A tryptophan in a loop, among mostly charged and polar neighbours, is the most distinctive residue of this site on 7-cyano-7-deazaguanine synthase from Aeromonas hydrophila subsp. hydrophila. The design is a 67-residue minibinder with two helices. Nothing here has been tested at the bench, so the structures and the effects on binding are all computed predictions.

Target sequence: MKKAVVVFSGGQDSTTCLVQALSRYDEVHAITFDYGQRHREEIETARRLASQLGIAAHKVMDVTMLGELAISALTRDEIPVSFELQDNGLPNTFVPGRNILFLTLAAIYAYQVGAEAVITGVCETDFSGYPDCRDEFVKALNQAVSLGLDRAIRFETPLMWLDKAETWALADHYGHLDTVRQQTLTCYNGIAGDGCGACPACDLRSRGLQQYLADKAGVAARLHQKTGLGEKSGC

Starting binder: SPSSGPFTPADEQRIKEIMARKEEIIEALKAGIGSAEERKRLREEYRRLNQELHALFAKRARARRAQ

Structure prediction before any mutation:
């Protein structure tokens, strides 16, 4: 029996990873981290989607202690959200240590449920450029965790090298384009679906969808080239 | 100005150029081509392109709301 744990926020990326995991694994667990997000609608969105998709279990972890140490616009109401880069090259929405903590805790959960994999939707193509979303970081942490648990737990990053259009194509490949478009929460202003229309996350999400809908066959061919998924003759 | 005024065909062309260059950078990073210093420069360029892209998207969103 193949088991996996999906780091699941209820956003476009993590939901796409979850629906893919349901096709690849016999038993899928989702873990959602409550770190005191500015928009708590994220947690409720994750609960609704997990229930609707019929996964084996959904764990919501209270990690609000992260906000005691990590200072960010996402953990402090008095810090206005800005997408201009700070002196260190990162926006003030960067939460120091967030994916370090999340992937470590997800690996502990994977150990306890006998899962062989932890799946996360982080990618190098992310518009924010967060260092804890980089391929080299995930691989280094995977090695450290597997040594520390004395178990070969595999970190999987199915979206690492995909753009937003290809990520939409992936959701559509598994028959969940409408679910992901209508029911996920990516908007920094807490508006599900197509979002507020004004934040960078909404613009990138919408542009990717428009690119995919305008050329489904072309985008699916790029996805097939990168992942092997889909019809090789449909290019 | 990319951050104010009406959204123009030049702005749309710049978005296309940024998206194309971002794709080139990602392919280079995925392939692992170049020194660590060269990859660092590519990541810095990617971040700058994202900042410009975010400003252009905000400009377009304002123009669409005003219609």
């Amino acid at each position: 029996m193949k088991k996996a744990v999906v780091v699941f926020s209820g956003g476009q990326d993590s939901t796409t990873c979850l629906v893919q995991a349901l096709s690849r694994y016999d038993e899928v667990h989702a873990i959602t981290f409550d770190y005191g997000q500015r928009h708590r609608e994220e947690i409720e969105t994750a609960r609704r989607l997990a229930s609707q998709l019929g996964i084996a279990a959904h764990k919501v972890m209270d990690v609000t202690m992260l906000g005691e140490l990590a200072i960010s616009a996402l953990t402090r109401d008095e810090i206005p959200v800005s997408f201009e880069l700070q002196d260190n090259g990162l926006p003030n929405t960067f939460v120091p240590g967030r994916n370090i903590l999340f992937l470590t805790l997800a690996a502990i959960y994977a150990y306890q449920v006998g899962a062989e994999a932890v799946i996360t939707g982080v990618c190098e193509t992310d518009f924010s450029g967060y260092p804890d979303c980089r391929d080299e970081f995930v691989k280094a942490l995977n090695q450290a965790v597997s040594l520390g648990l004395d178990r070969a737990i595999r970190f999987e990053t199915p979206l690492m090298w995909l753009d937003k259009a290809e990520t939409w194509a992936l959701a559509d490949h598994y028959g969940h384009l409408d679910t992901v478009r209508q029911q996920t929460l990516t908007c920094y202003n807490g508006i599900a679906g197509d979002g507020c229309g004004a934040c960078p996350a909404c613009d990138l999400r919408s542009r990717g969808l428009q690119q995919y809908l305008a050329d489904k066959a072309g985008v699916a061919a790029r996805l097939h080239q990168k992942t092997g998924l889909g019809e090789k003759s449909g290019c | 100005s990319p951050s104010s005024g009406p959204f123009t065909p030049a702005d749309e062309q710049r978005i296309k150029e940024i998206m194309a260059r971002k794709e080139e950078i990602i392919e280079a990073l995925k392939a692992g081509i170049g020194s660590a210093e060269e990859r660092k420069r590519l990541r810095e360029e990617y971040r700058r392109l994202n900042q410009e892209l975010h400003a252009l998207f905000a400009k377009r969103a304002r123009a669409r709301r005003a219609q």

Each trial makes one or more swaps in the parent sequence, meaning the best design so far, and is compared with it. The starting binder has no reliably predicted position on the target.

## Trial 1: F57L

F57L replaces the binder's Phe57, in helix 2, with a smaller aliphatic side chain. The old ring has no contacts that can be trusted. Predicted binding stays just as poor and the placement stays uncertain, so the swap is dropped.

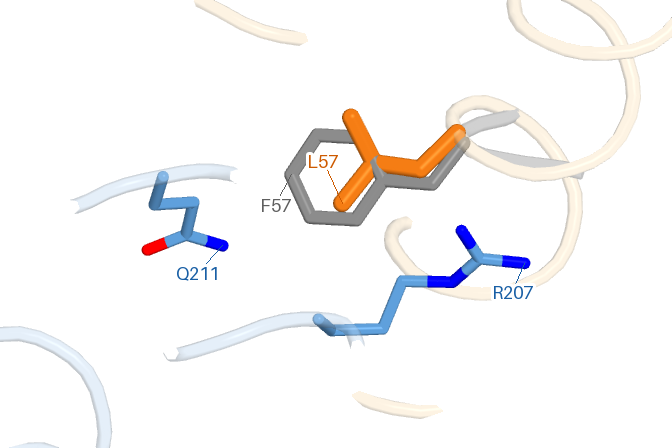
F57L near target Arg207 and Gln211, with the old binder laid onto the new pose, the old side chain gray, the new one orange and target residues blue. In every panel, a dashed line is a polar contact in that particular model; the text goes by what most predictions agree on, which may be fewer bonds.

## Trial 2: R47W and N50R

In helix 2, R47W trades a positive charge for a large ring, and N50R adds a positive charge one turn along. Neither old residue has a known partner. The pair is predicted to bind no better than the parent sequence. It does not settle on the target either, and both swaps are discarded.

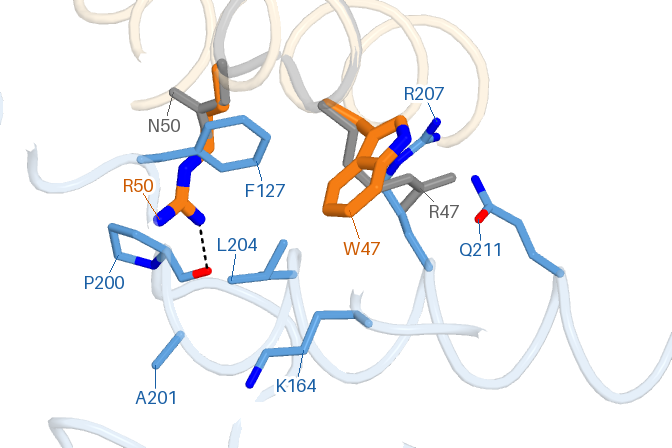
R47W and N50R, with the old binder overlaid on the new pose, among target residues including Phe127, Leu204 and Arg207.

## Trial 3: F57N

F57N puts a small polar amide in place of binder Phe57, whose contacts are undefined. The binding prediction is as weak as before, and the parent sequence stands. Without a dependable pose, this says little about what the position prefers.

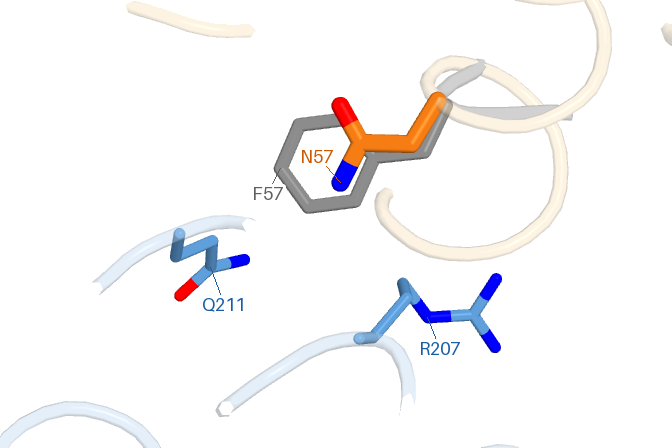
F57N beside target Arg207 and Gln211, with the old binder overlaid on the new pose.

## Trial 4: K30Y and F57Q

K30Y adds an aromatic ring to helix 1 while F57Q removes one from helix 2. Neither Lys30 nor Phe57 can be assigned a target partner. Modelled binding remains equally poor, with no clear interface to interpret, and neither swap is kept.

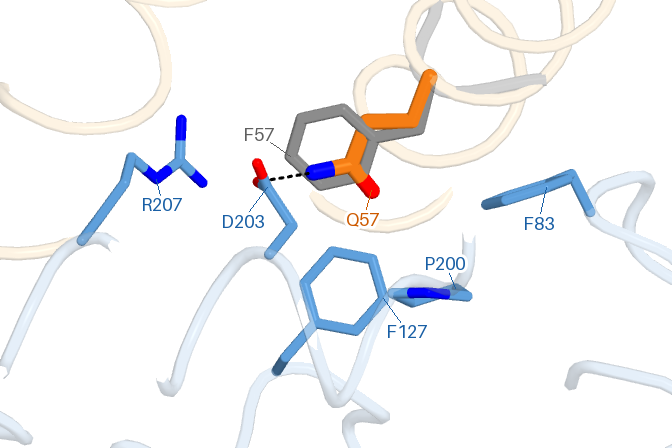
F57Q near target Phe83, Phe127, Pro200, Asp203 and Arg207, with the old binder overlaid on the new pose.

## Trial 5: A36L and H54D

A36L enlarges a small side chain and H54D introduces an acid, both at helix 2 positions with no established contacts. Predicted binding hardly moves. The binder's location is still unresolved, so the parent sequence is unchanged.

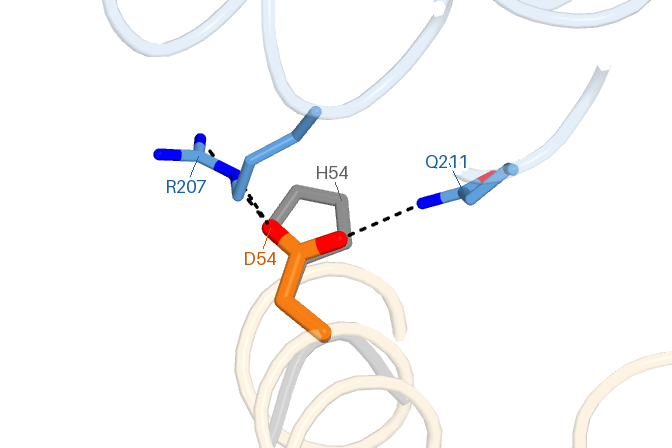
H54D with target Arg207 and Gln211, the old binder superimposed on the new pose.

## Trial 6: I26Q, Y46E and R47H

I26Q makes helix 1 more polar, while Y46E and R47H make helix 2 more negative. What the three old residues touch is unknown. This variant is expected to bind as poorly as the parent sequence, and it too lacks a credible placement. All three swaps are left behind.

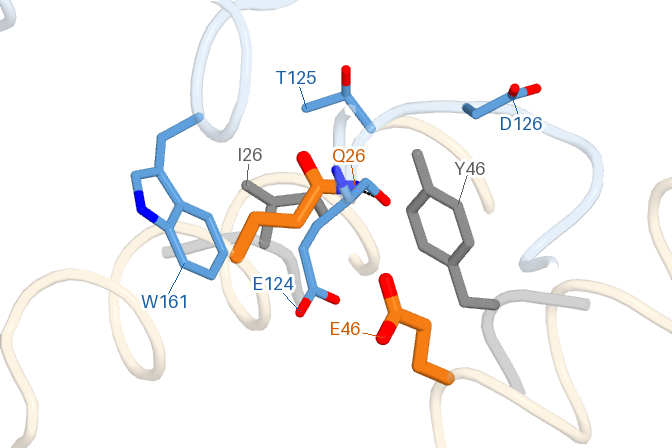
I26Q and Y46E near target Glu124, Thr125, Asp126 and Trp161.

## Trial 7: K22R and G32E

K22R exchanges one positive side chain for another in helix 1, and G32E places an acid in the binder's connecting loop. Neither Lys22 nor Gly32 has defined contacts. The result is predicted to bind more tightly and becomes the parent sequence.

There is now a pose to read. Binder Arg22 hydrogen bonds to the backbone of target Thr125, while binder Glu32 lies near the like charge of target Asp135. Arginine offers more hydrogen bond donors than lysine, which may help anchor the helix, but the two swaps arrive together and neither can take the credit alone.

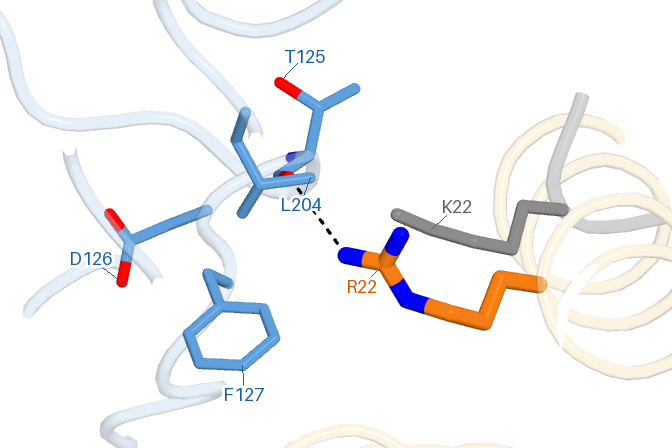
K22R with target Thr125, Asp126, Phe127 and Leu204.

## Trial 8: R22L, K30V and R64Y

R22L replaces the arginine bonded to target Thr125, K30V shortens a helix 1 lysine lying against target Trp161, and R64Y changes a helix 2 residue that grazes target Gly197. Together they are predicted to make the design bind more weakly, and they are rejected.

The binder no longer has a reliable placement. Leucine cannot donate the side-chain hydrogen bond, and valine has less reach than lysine and suits helices less well. Either could contribute, as could the loss of three positive charges.

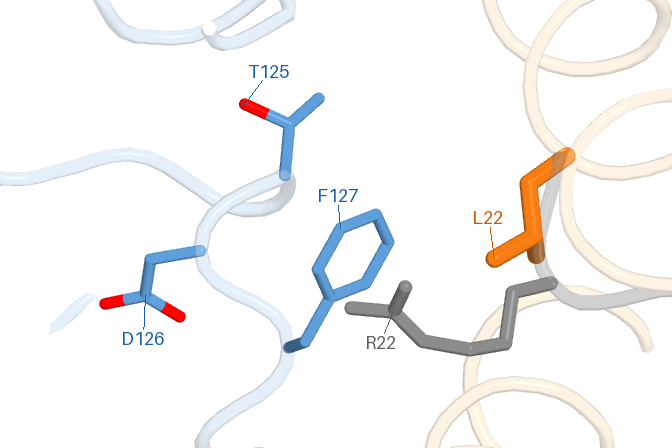
R22L beside target Thr125, Asp126 and Phe127.

## Trial 9: H54L

H54L changes the helix 2 histidine that rests against target Phe83 and Phe127. With this single swap, the design is predicted to bind far more tightly, and it takes over as the parent sequence.

Leu54 keeps both phenylalanine contacts and adds target Leu204. In this pose, a nonpolar side chain probably suits that greasy patch better than a polar imidazole does. Other contacts change too: binder Glu32 and Arg39 form salt bridges with target Lys139 and Glu136, respectively. Binder Arg22 trades its Thr125 hydrogen bond for contact with Phe127, and binder Phe57 leaves target Pro200 and Asp203. The gain may therefore be spread across the interface.

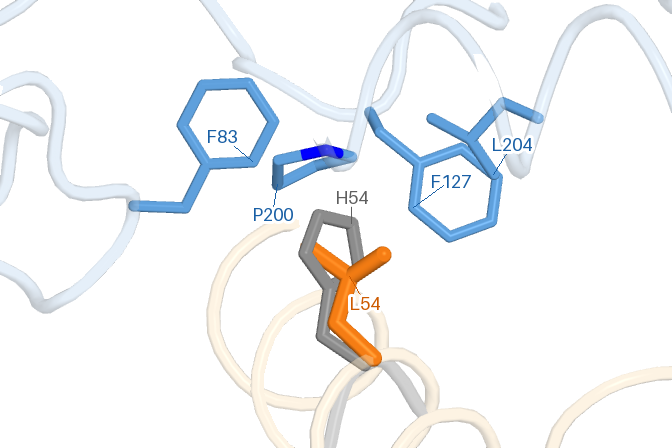
H54L among target Phe83, Phe127, Pro200 and Leu204, with the old binder overlaid on the new pose.

## Trial 10: K30Y, R47L and N50D

K30Y alters the lysine on target Trp161. R47L removes an arginine that hydrogen bonds to the target's Gly89 backbone and touches Gly129, though it sits near the positive Arg134. N50D puts an acid in place of an asparagine that leans on target Phe127 and hydrogen bonds to its backbone.

The trio is predicted to bind far more weakly, so the parent sequence stays. The pose becomes uncertain again. A plausible cause is that neither leucine nor aspartate can donate a side-chain hydrogen bond to the target backbone, although the tyrosine's effect cannot be separated out.

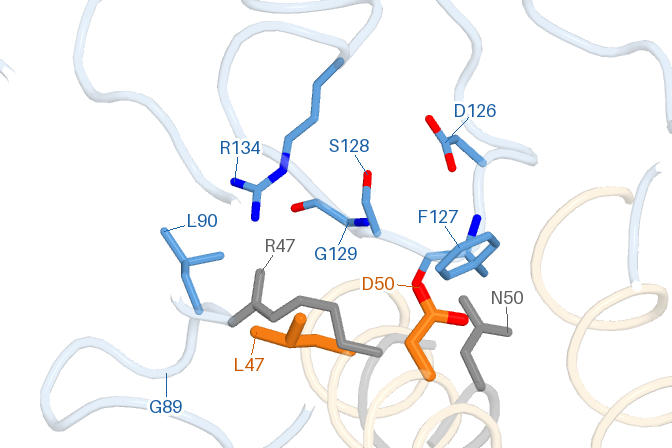
R47L and N50D with target residues including Gly89, Phe127, Gly129 and Arg134.

## Trial 11: I26H

I26H puts an imidazole on helix 1, where Ile26 lies against target Glu124 and Thr125. The prediction is for weaker binding, and the swap is not kept.

His26 touches target Thr125 and Trp161. Binder Arg22 regains its bond to the Thr125 backbone and binder Arg47 picks up target Leu85 and Gly89, but binder Tyr46 loses both its packing and its hydrogen bond with Thr125. An aliphatic residue at position 26 may let the two helices sit better around this target loop.

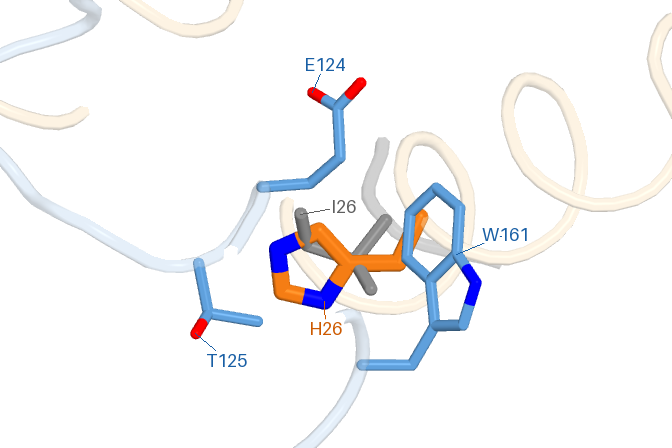
I26H next to target Glu124, Thr125 and Trp161.

## Trial 12: N50T and L54D

N50T replaces the asparagine bonded to the target's Phe127 backbone, and L54D puts a charge where leucine meets target Phe83, Phe127 and Leu204. This design is predicted to bind more tightly, and both swaps enter the parent sequence.

The binder shifts on the target. Thr50 has no lasting contact, while Asp54 lies against target Arg207, forms a salt bridge with it and hydrogen bonds to Gln211. In helix 1, Met19 meets target Arg222, and Arg22 leaves Phe127 to pair with target Asp163, despite the nearby positive Arg222. Binder Ile26 loses Glu124 and Thr125.

Position 54 seems to have two options: leucine on the hydrophobic patch, or aspartate by the arginine. The same aspartate brings no clear change in trial 5, so its value probably depends on the rest of the binder.

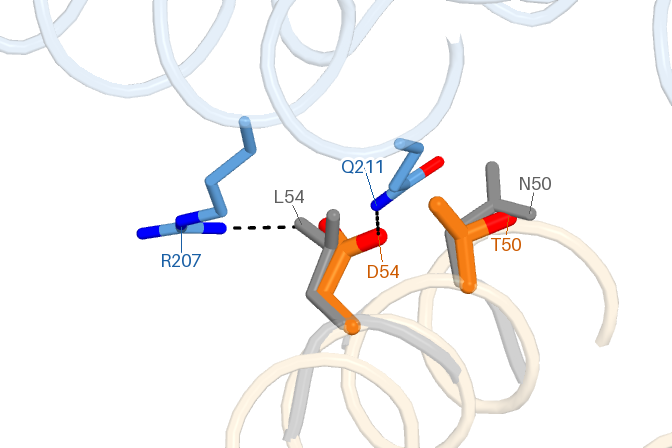
L54D and N50T with target Arg207 and Gln211, the old binder superimposed on the new pose.

## Trial 13: I26L, F57L and A61E

I26L reshapes the residue now touching target Trp161, F57L trims the ring resting on target Gln211, and A61E adds an acid at a helix 2 position with no consistent partner. Tighter binding is predicted, and all three are carried forward.

Leu26 contacts both Thr125 and Trp161, Leu57 stays on Gln211, and Glu61 only brushes target Ala214. Leucine may fit better between the two target loop residues, but no variant isolates it. F57L alone does nothing for the unplaced binder of trial 1, which leaves its role here open.

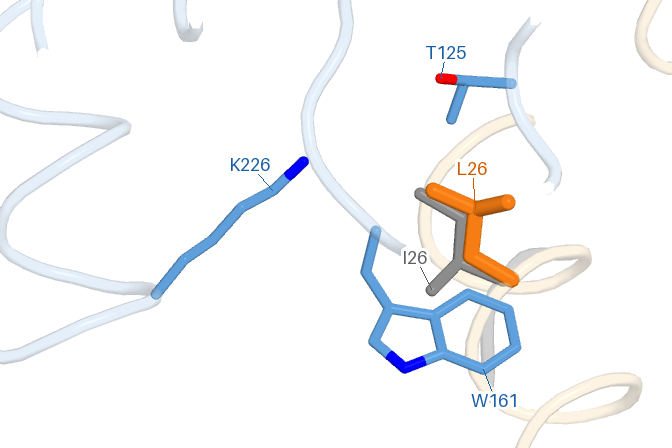
I26L with target Thr125, Trp161 and Lys226.

## Trial 14: E27Q

E27Q neutralizes a helix 1 glutamate that makes no regular contact with the target. Predicted binding is essentially unchanged, and the parent sequence is retained.

Gln27 has no steady partner either. Binder Glu32 pairs with target Lys139, Thr50 touches target Phe127 and Arg64 bonds to the target's Ala214 backbone, while binder Arg43 stops packing against target Arg134. These contacts do not explain the flat result.

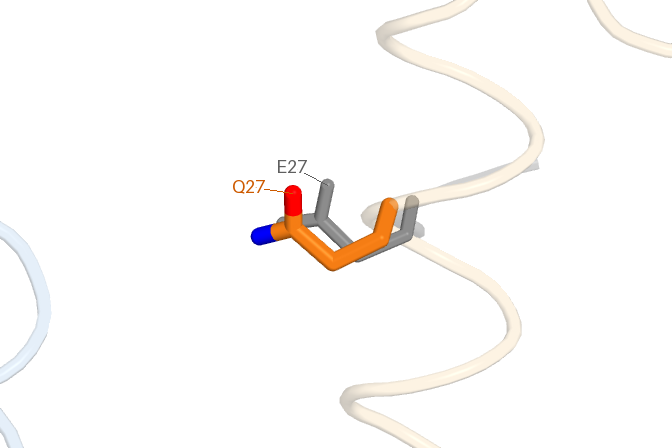
E27Q, with no target residue near enough to be drawn.

## What the predictions favor

The best design is the one from trial 13, predicted to bind far more tightly than the start. Its net swaps are K22R, I26L, G32E, N50T, H54D, F57L and A61E.

Final sequence: SPSSGPFTPADEQRIKEIMARREEILEALKAEIGSAEERKRLREEYRRLTQELDALLAKRERARRAQ

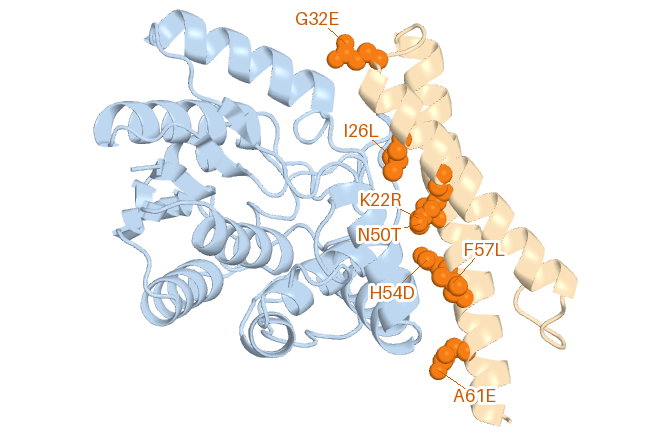
The whole final complex, with the target pale blue, the binder pale orange and side chains that differ from the start as orange spheres.

The predictions favor nonpolar packing around target Trp161 and Thr125. Binder Leu26 touches both, Leu29 and the long side chain of Lys30 lie on the tryptophan, and the aromatic Tyr46 rests on the threonine. Along helix 2, they favor an acid at position 54 for target Arg207 and Gln211, with Leu57 also against Gln211.

Complementary charges complete the modelled interface: binder Arg22 with target Asp163, Glu23 with Lys226, Arg39 with Glu136, and Arg43 with Glu124. The last three binder positions are never varied, so their importance is inferred from the pose. Some like charges remain close, including binder Glu23 by target Glu166 and binder Glu32 by target Asp135.

The predictions argue against histidine at position 26, and against combined swaps that remove Lys30 along with hydrogen bond donors at position 22 or at positions 47 and 50. Those warnings come from earlier poses, so check a residue's partners again whenever the binder shifts.